The starting design is an antibody Fv that sits across a helix and a neighbouring loop of its target, a JAB1/MPN/MOV34 metalloenzyme domain-containing protein from Cohnella. All structures and effects on binding described here come from computation, not from experiment.

Target sequence: MERMKEVYLDSTLENDLIAISRQRSSYEICGVIYGTISGGVVFADGFSLIRNSSPFSRESYSFHPEDWVSVYYEAQKNQRMIVGLFHTHPEGSTAPSVSDTSGSLPWRTYWIISLVRDEHEIAIYERRAQGDWNPLPVVRRPL

Starting design: VH: QVQLVQSGAEVKKPGASVKVSCKAFGYNFTSYLIHWVRQAPGQGLEWVGWIFPGSGLTNYAQKFQGRVTMTRDTSISTAYMELSRLRSDDTAVYYCARHDMMRMKLDIWGQGTMVTVSS VL: DIQMTQSPSSVSASVGDRVTIACRASESIDLFLNWYQQRPGKAPQLLIYAADNLHSGVPSRFSGSGSGTDFTLTINSLQPEDFATYYCQQGLGFKGTFGGGTKLEIK

Backbone model:
Amino acid sequence: MERMKEVYLDSTLENDLIAISRQRSSYEICGVIYGTISGGVVFADGFSLIRNSSPFSRESYSFHPEDWVSVYYEAQKNQRMIVGLFHTHPEGSTAPSVSDTSGSLPWRTYWIISLVRDEHEIAIYERRAQGDWNPLPVVRRPL
Amino acid sequence: QVQLVQSGAEVKKPGASVKVSCKAFGYNFTSYLIHWVRQAPGQGLEWVGWIFPGSGLTNYAQKFQGRVTMTRDTSISTAYMELSRLRSDDTAVYYCARHDMMRMKLDIWGQGTMVTVSS
Amino acid sequence: DIQMTQSPSSVSASVGDRVTIACRASESIDLFLNWYQQRPGKAPQLLIYAADNLHSGVPSRFSGSGSGTDFTLTINSLQPEDFATYYCQQGLGFKGTFGGGTKLEIK
Repeated sequence: MERMKEVYLDSTLENDLIAISRQRSSYEICGVIYGTISGGVVFADGFSLIRNSSPFSRESYSFHPEDWVSVYYEAQKNQRMIVGLFHTHPEGSTAPSVSDTSGSLPWRTYWIISLVRDEHEIAIYERRAQGDWNPLPVVRRPL
Repeated sequence: QVQLVQSGAEVKKPGASVKVSCKAFGYNFTSYLIHWVRQAPGQGLEWVGWIFPGSGLTNYAQKFQGRVTMTRDTSISTAYMELSRLRSDDTAVYYCARHDMMRMKLDIWGQGTMVTVSS
Repeated sequence: DIQMTQSPSSVSASVGDRVTIACRASESIDLFLNWYQQRPGKAPQLLIYAADNLHSGVPSRFSGSGSGTDFTLTINSLQPEDFATYYCQQGLGFKGTFGGGTKLEIK
């Protein structure tokens, strides 16, 4: 499997993610990241929310099945690639929790957004074998 | 115990229809897609289509468009596949399988239903 | 629609052998390639999902590799219970297209 190298994150996408995350900061929110992958480099260009259906939504997430099917089918119809999954930690750091790393998920990148500091923090990971998540360099370019 | 249990074998004449059932146990039926896959004797696996029990949304392989209908009854956690205008080359074992959409895999399979179409 | 091509169609091997089975997609499916084992008279069972992830309970002698269009299933120390037919399946886009299968026969 090709290793991921880095993620390009523009300020428009980052600002939009943070805005919606702060608007809904009482529980974990989750969804998908759209973009392209070329040579192990992710170029992220958008996102969609999926309702969190976890019974413990302040500290875990699970995709609402009807939203997930709809989001995935719409992405296929519009030829958009899902390059990652994201979720927020309203009261935790960007470090993956035990629930985040249990079980194998096959997606290319995993985005964690922490809201505990005065400023936001986003960490992006690739999944390795046996549940390990390795952080990826995030390249932020001025608009 | 998570499992899918299918209806029993069927023998049909050409031109008839068959409806195979697939009952889910041990998980939230409306949370996963159900795929239908068939296997003619001595042949490989052939995808027929899927249904999402949560909404009833379906997607059929083009080969089966116009002849297959997939439905479900959420009150009894059961999916159905109906194939009409049967012909002898529809003779196959028909499987249902659960799709884990987060991991993009078919993780639980029914035992299969033999459908024989003969004159 | 994406076509899935498996090779070889059959292979004979001895217990303890290392066996590889290939699967090719007609266009890129990224990492979303699944492998299934089907023993005679039984339903298929999932072995590997998303190219290289072992499904729960699958012995570690099974491994998968590849991305894009070219994928491989490897059995590193063939056991008598591994006599079966193996299928690849593209998992991208919710369409469940399967390869033609590879029958593994134990000498």

Numbering is sequential along each chain. Antibody residues are marked HC (heavy chain) or LC (light chain), and unmarked residues belong to the target.

CDR-H3 occupies the centre of the site, with HC Met101 against Pro65 and Trp68 of the helix and HC Arg103 along the loop from Ser104 to Pro106. HC Phe52 covers the start of the helix, and LC Phe94 meets Tyr72 further along. LC Phe32 and LC Ala50 gather around Pro106, while LC Asp30 forms a salt bridge with Arg108. This design is the current lead against which comparison begins.

The first variant, LC K95L, replaces a CDR-L3 lysine that has no lasting contact with the target. Predicted affinity is essentially unchanged. The leucine finds no partner either, which probably explains why trading a charge for a hydrocarbon matters so little.

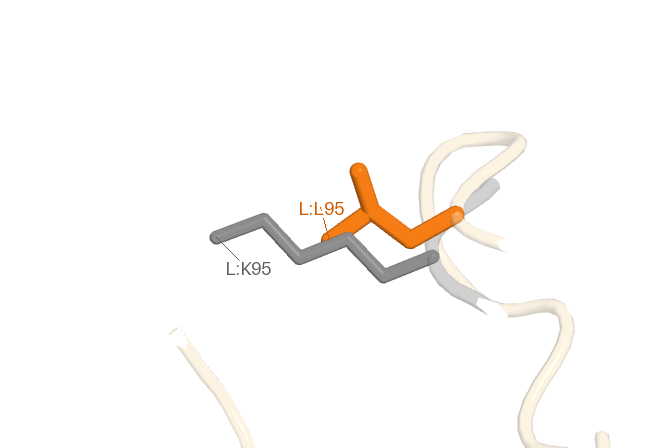
LC K95L is shown with the old side chain in gray and the new one in orange; target residues, blue in close-ups, are too distant to appear here. Dashes in these pictures mark polar contacts in a single prediction; the discussion ignores those that don't recur across predictions.

LC F32V/L92W shrinks the CDR-L1 residue lying against Pro106 and Trp107 and enlarges a CDR-L3 leucine that only grazes Tyr72. The modelled interaction stays about as strong. The valine hardly reaches Pro106, but the new tryptophan meets Trp107, so one aromatic contact may compensate for another. Neither substitution is kept.

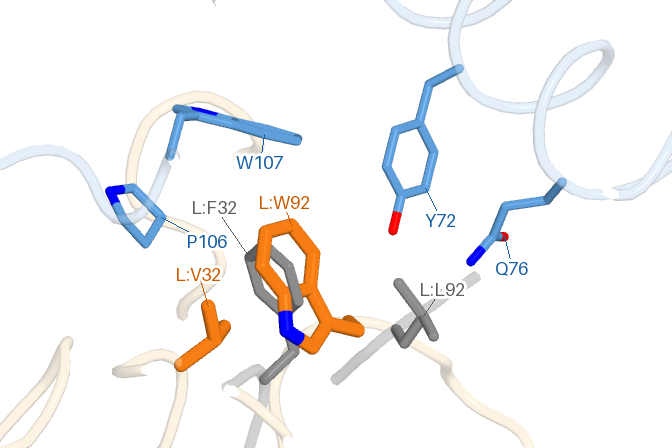
LC F32V/L92W is shown with target Tyr72, Gln76, Pro106 and Trp107.

HC M101W alters the central methionine, which rests on Pro65 and Trp68 and makes a backbone hydrogen bond to the latter. The substitution is expected to reduce affinity. Tryptophan touches the same residues, but that hydrogen bond disappears, as does one from LC Tyr49 to the Ser104 backbone. A broad, rigid ring may keep CDR-H3 from seating closely.

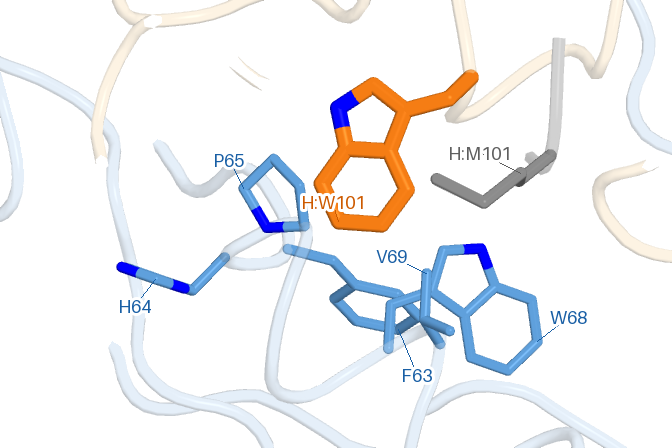
HC M101W is shown among target Phe63, His64, Pro65, Trp68 and Val69.

In LC D52Y/G93M, the CDR-L2 aspartate being replaced brushes Met1 and Arg127, and the CDR-L3 glycine hydrogen-bonds through its backbone to Tyr72. There is no clear predicted gain or loss. The tyrosine settles against Met1, whereas the methionine gives up the bond to Tyr72. These effects may offset each other, and the current lead stands.

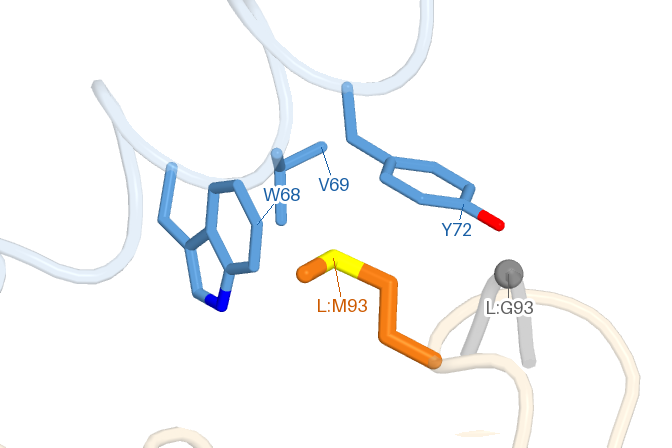
LC G93M is shown near target Trp68, Val69 and Tyr72, with the old binder laid onto the new pose.

LC F32Y adds a hydroxyl to the ring that covers Pro106 and Trp107. Expected affinity holds level, and the substitution is not adopted. Tyrosine keeps the same partners, suggesting that the ring does the work and the hydroxyl adds little.

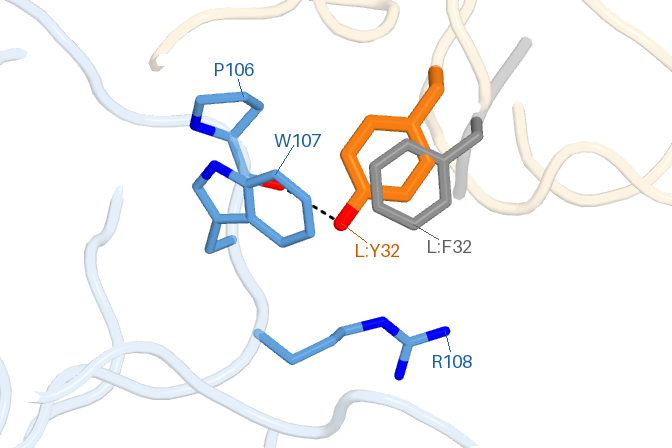
LC F32Y is shown beside target Pro106, Trp107 and Arg108.

LC D52E/L92I makes conservative changes to the aspartate near Met1 and Arg127 and to the leucine near Tyr72, both in marginal contact. The modelled interaction is about equal to that of the current lead, which stays. Glutamate now leans on Met1 and isoleucine on Tyr72, but this extra packing appears to be worth little.

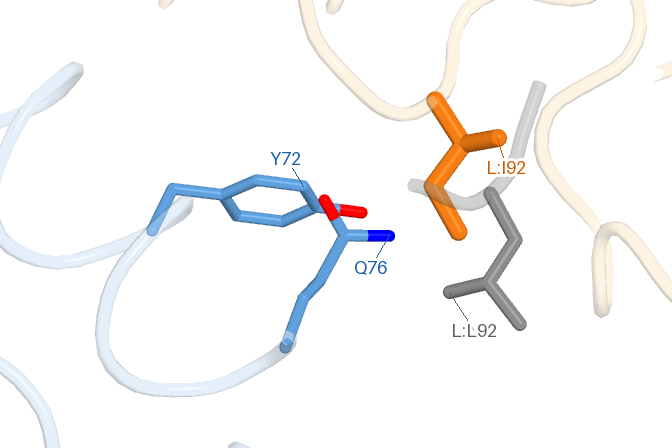
LC L92I is shown with target Tyr72 and Gln76.

LC A50G/D52S trims CDR-L2, removing a methyl group that rests on Pro106 and the carboxylate near Met1 and Arg127. Predicted affinity scarcely moves. Glycine only skims Pro106, and serine has no stable contact, so neither original side chain seems essential in this pose. The pair is not carried forward.

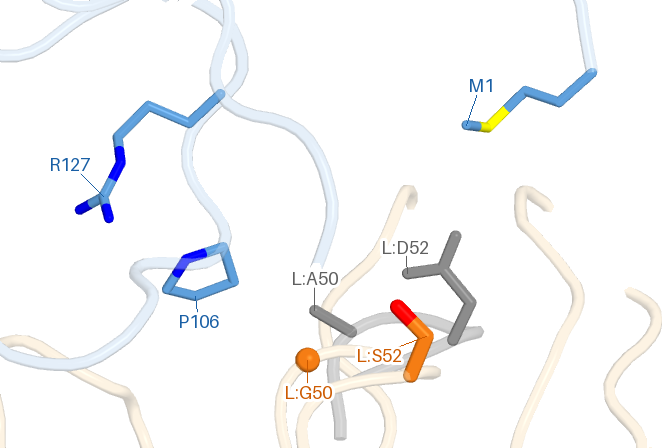
LC A50G/D52S is shown with target Met1, Pro106 and Arg127.

HC M101I/LC N53A replaces the central methionine on Pro65 and Trp68, together with a CDR-L2 asparagine that touches Ser104 and hydrogen-bonds to Arg127. The result is a predicted gain, and this variant becomes the current lead. Isoleucine retains the methionine's contacts, including the backbone hydrogen bond, and adds Phe63, while alanine keeps only a faint contact with Ser104.

Nearby, CDR-H2 engages more fully: HC Phe52 reaches His64, HC Ser55 hydrogen-bonds to Glu66, and HC Leu57 lies against that glutamate. In exchange, CDR-H3 loses contacts with Tyr72 and Trp107. A compact, branched side chain plausibly fits this hydrophobic patch better than methionine or tryptophan, but neither substitution is tested alone, so the credit belongs to the pair.

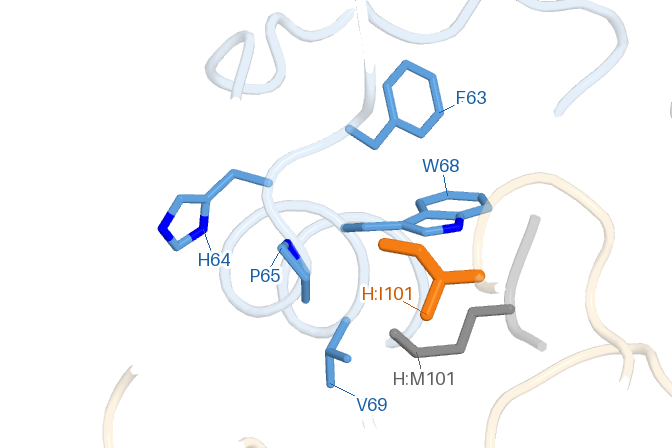
HC M101I is shown among target Phe63, His64, Pro65, Trp68 and Val69.

On this background, LC L31Y replaces a CDR-L1 leucine whose only partner is Met1. The substitution is expected to enhance affinity and joins the current lead. Tyrosine spans Met1, Pro106 and Arg127, and LC Asp52 gains a hydrogen bond to the Gln130 backbone. The ring's flat face suits both proline and the long arginine side chain. This wider coverage apparently outweighs the loss of the LC Asp30 salt bridge and of a hydrogen bond from HC Arg103 to the Ser104 backbone.

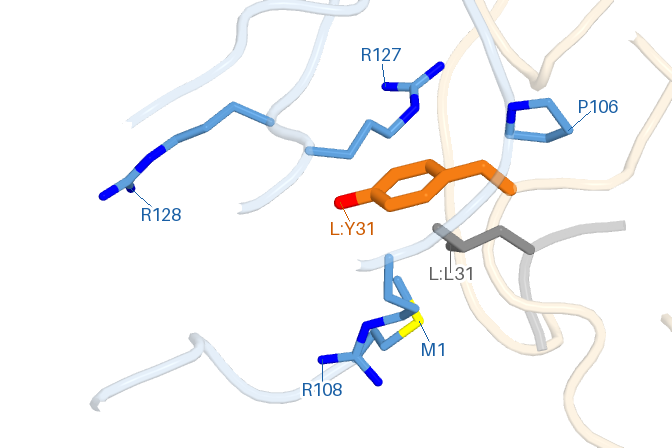
LC L31Y is shown with target Met1, Pro106, Arg108, Arg127 and Arg128.

HC W50V/LC D52Y changes a CDR-H2 tryptophan lying on Val69 and the aspartate that now bonds to Gln130 and forms a salt bridge with Arg127. The modelled interaction gets weaker. Valine falls short of the target, and tyrosine exchanges the polar contacts for packing against Met1. Either loss could be responsible. LC D52Y was tolerated in an earlier pairing, but the aspartate then had few interactions to give up.

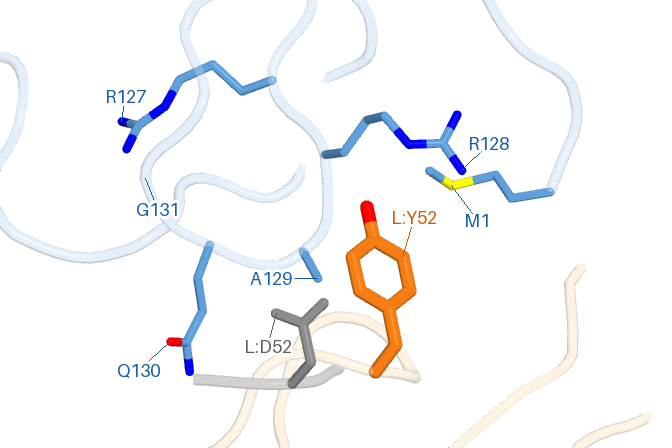
LC D52Y is shown with target Met1 and the stretch from Arg127 to Gly131.

LC L92K puts a positive charge in place of the leucine at the fringe of Tyr72. No appreciable change in affinity is predicted, and leucine stays. Lysine makes equally little contact, consistent with a peripheral position that accepts varied chemistry.

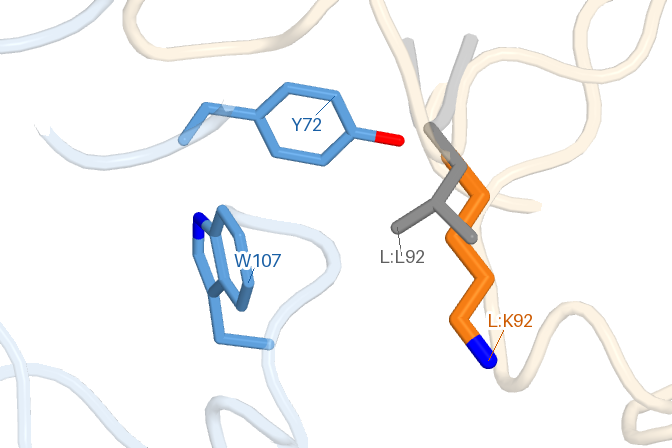
LC L92K is shown near target Tyr72 and Trp107.

HC L33M/S55T alters a CDR-H1 leucine that lightly touches Pro65 and Val69, and the serine that hydrogen-bonds to Glu66. The pair brings a predicted loss. Methionine merely grazes Val69, while threonine lies against Glu66 without the hydrogen bond. Its added methyl group may turn the hydroxyl away, although the effects of the substitutions cannot be separated.

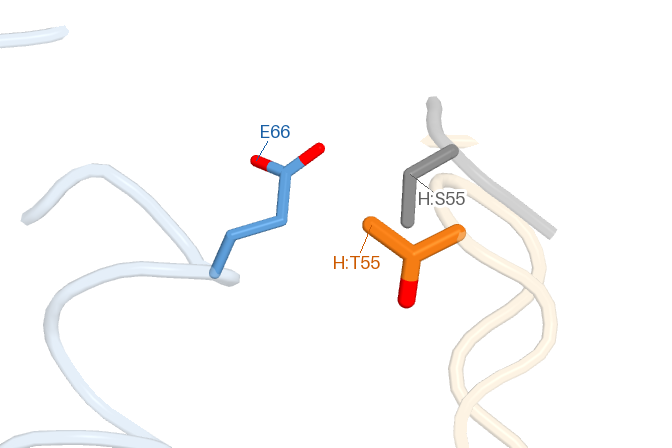
HC S55T is shown beside target Glu66.

LC G93M now appears alone, at a glycine that is only just in contact with Tyr72 in the current lead. It is expected to reduce affinity. Methionine reaches Gln76, but LC Phe94 leaves Trp68, HC Met102 leaves Ser62, and HC Asn59 loses its hydrogen bond to Tyr73. The added bulk may disturb the present fit along the helix. Its earlier neutral showing came with a different background and a companion substitution.

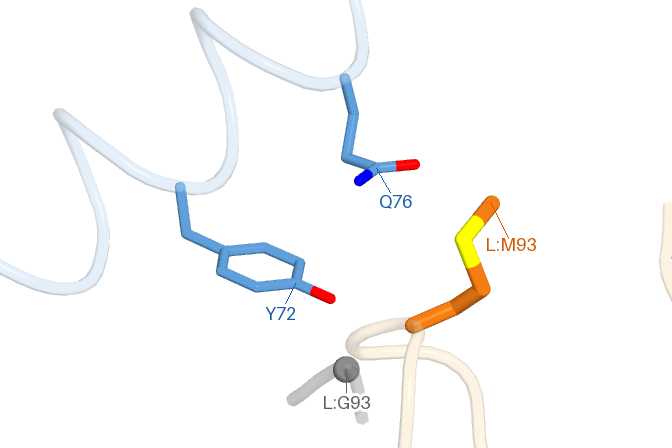
LC G93M is shown with target Tyr72 and Gln76.

HC R103Y replaces the CDR-H3 arginine resting against Leu105. Modelled binding remains much the same, so arginine is retained. Tyrosine covers Gly103 and Ser104 as well as Leu105. The positive charge therefore seems dispensable, and the added contact with small loop residues seems to offer little.

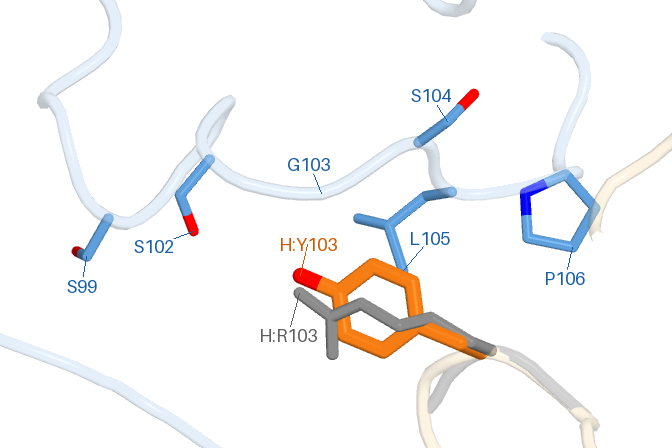
HC R103Y is shown with target Ser99 and the loop from Ser102 to Pro106.

HC I101R exchanges the isoleucine that contacts Phe63, Pro65 and Trp68 for arginine. The predicted loss is large. No reliable bound arrangement emerges, so new contacts cannot be assigned. A likely cause is the cost of stripping water from a long, charged side chain to bury it on a nonpolar surface.

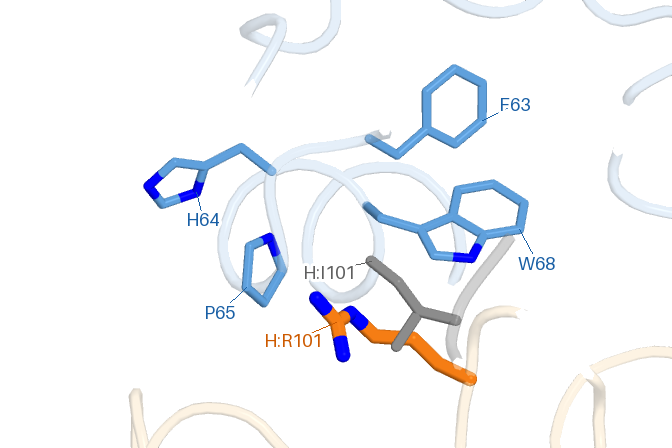
HC I101R is shown with target Phe63, His64, Pro65 and Trp68.

LC D30F places an aromatic ring where the CDR-L1 aspartate touches Met1 and Arg108. The modelled interaction gets much weaker. Phenylalanine contacts Met81 instead, and the antibody shifts, separating HC Trp50 from Val69 and breaking the bond between HC Asn59 and Tyr73. New contacts form along the helix, but accommodating the ring apparently costs more than they return.

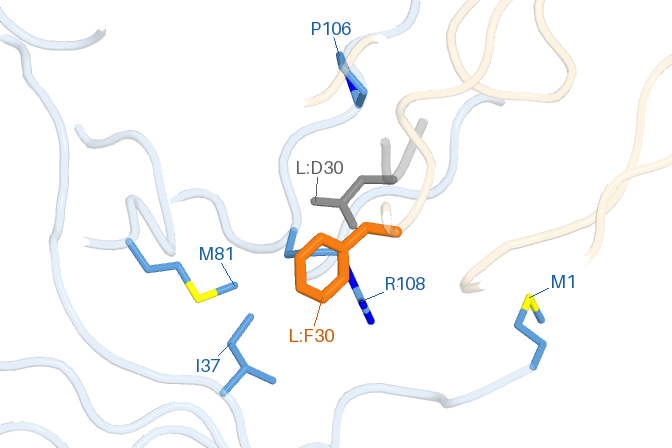
LC D30F is shown with target Met1, Ile37, Met81, Pro106 and Arg108.

LC A50Y/F94Y changes an alanine that touches Pro106 and makes a backbone hydrogen bond to Arg127, along with the phenylalanine covering Trp68, Val69 and Tyr72. The pair is expected to reduce affinity sharply, and the antibody can no longer be placed with confidence. Crowding at the alanine's position is a plausible cause, but an awkwardly buried hydroxyl against the helix could also contribute.

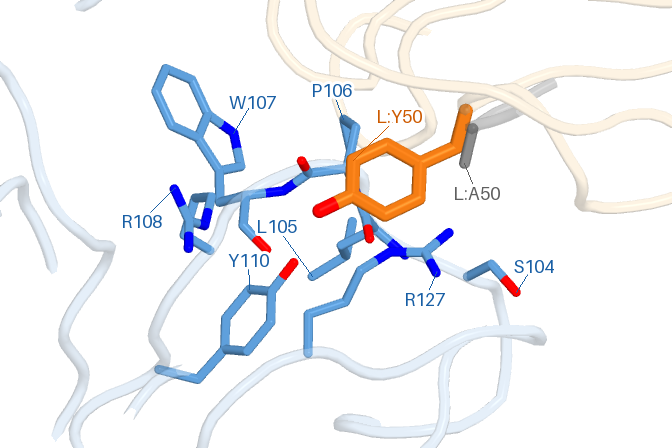
LC A50Y is shown near target Ser104, Pro106, Trp107 and Arg127, with the variant laid onto the earlier design's pose.

The best design overall carries HC M101I and LC L31Y/N53A. Its interface is modelled with confidence, and its predicted gain over the starting design is large.

Final design: VH: QVQLVQSGAEVKKPGASVKVSCKAFGYNFTSYLIHWVRQAPGQGLEWVGWIFPGSGLTNYAQKFQGRVTMTRDTSISTAYMELSRLRSDDTAVYYCARHDIMRMKLDIWGQGTMVTVSS VL: DIQMTQSPSSVSASVGDRVTIACRASESIDYFLNWYQQRPGKAPQLLIYAADALHSGVPSRFSGSGSGTDFTLTINSLQPEDFATYYCQQGLGFKGTFGGGTKLEIK

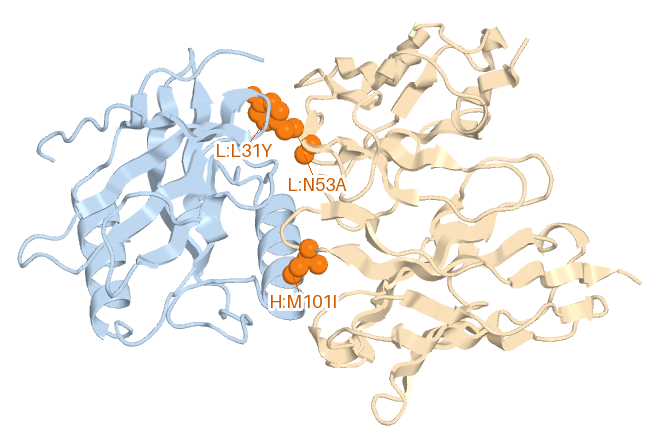
The whole final complex is shown with the target in pale blue, the antibody in pale orange and the side chains that differ from the start as orange spheres.

Against this target, the predictions favor a medium-sized hydrophobic side chain on the patch formed by Phe63, Pro65 and Trp68. HC Ile101 supplies it, in the company of LC Ala53, while preserving the backbone hydrogen bond to Trp68. Aromatic residues surround this centre, with HC Trp50, HC Phe52 and LC Phe94 along the helix and LC Phe32 on Pro106 and Trp107. The best-supported individual choice is LC Tyr31, whose ring links Met1, Pro106 and Arg127. At the rim, the favored design uses short polar side chains: HC Ser55 for Glu66, HC Asn59 for Tyr73, and LC Asp52 for Arg127 and Gln130.

The predictions disfavor tryptophan or arginine at HC position 101, phenylalanine in place of LC Asp30 and, in the final background, methionine in place of LC Gly93. They also suggest keeping LC position 50 small, though that evidence comes from a paired change. LC positions 92 and 95 and HC position 103 tolerate the substitutions tried without a predicted benefit, even where the new side chain touches more of the target.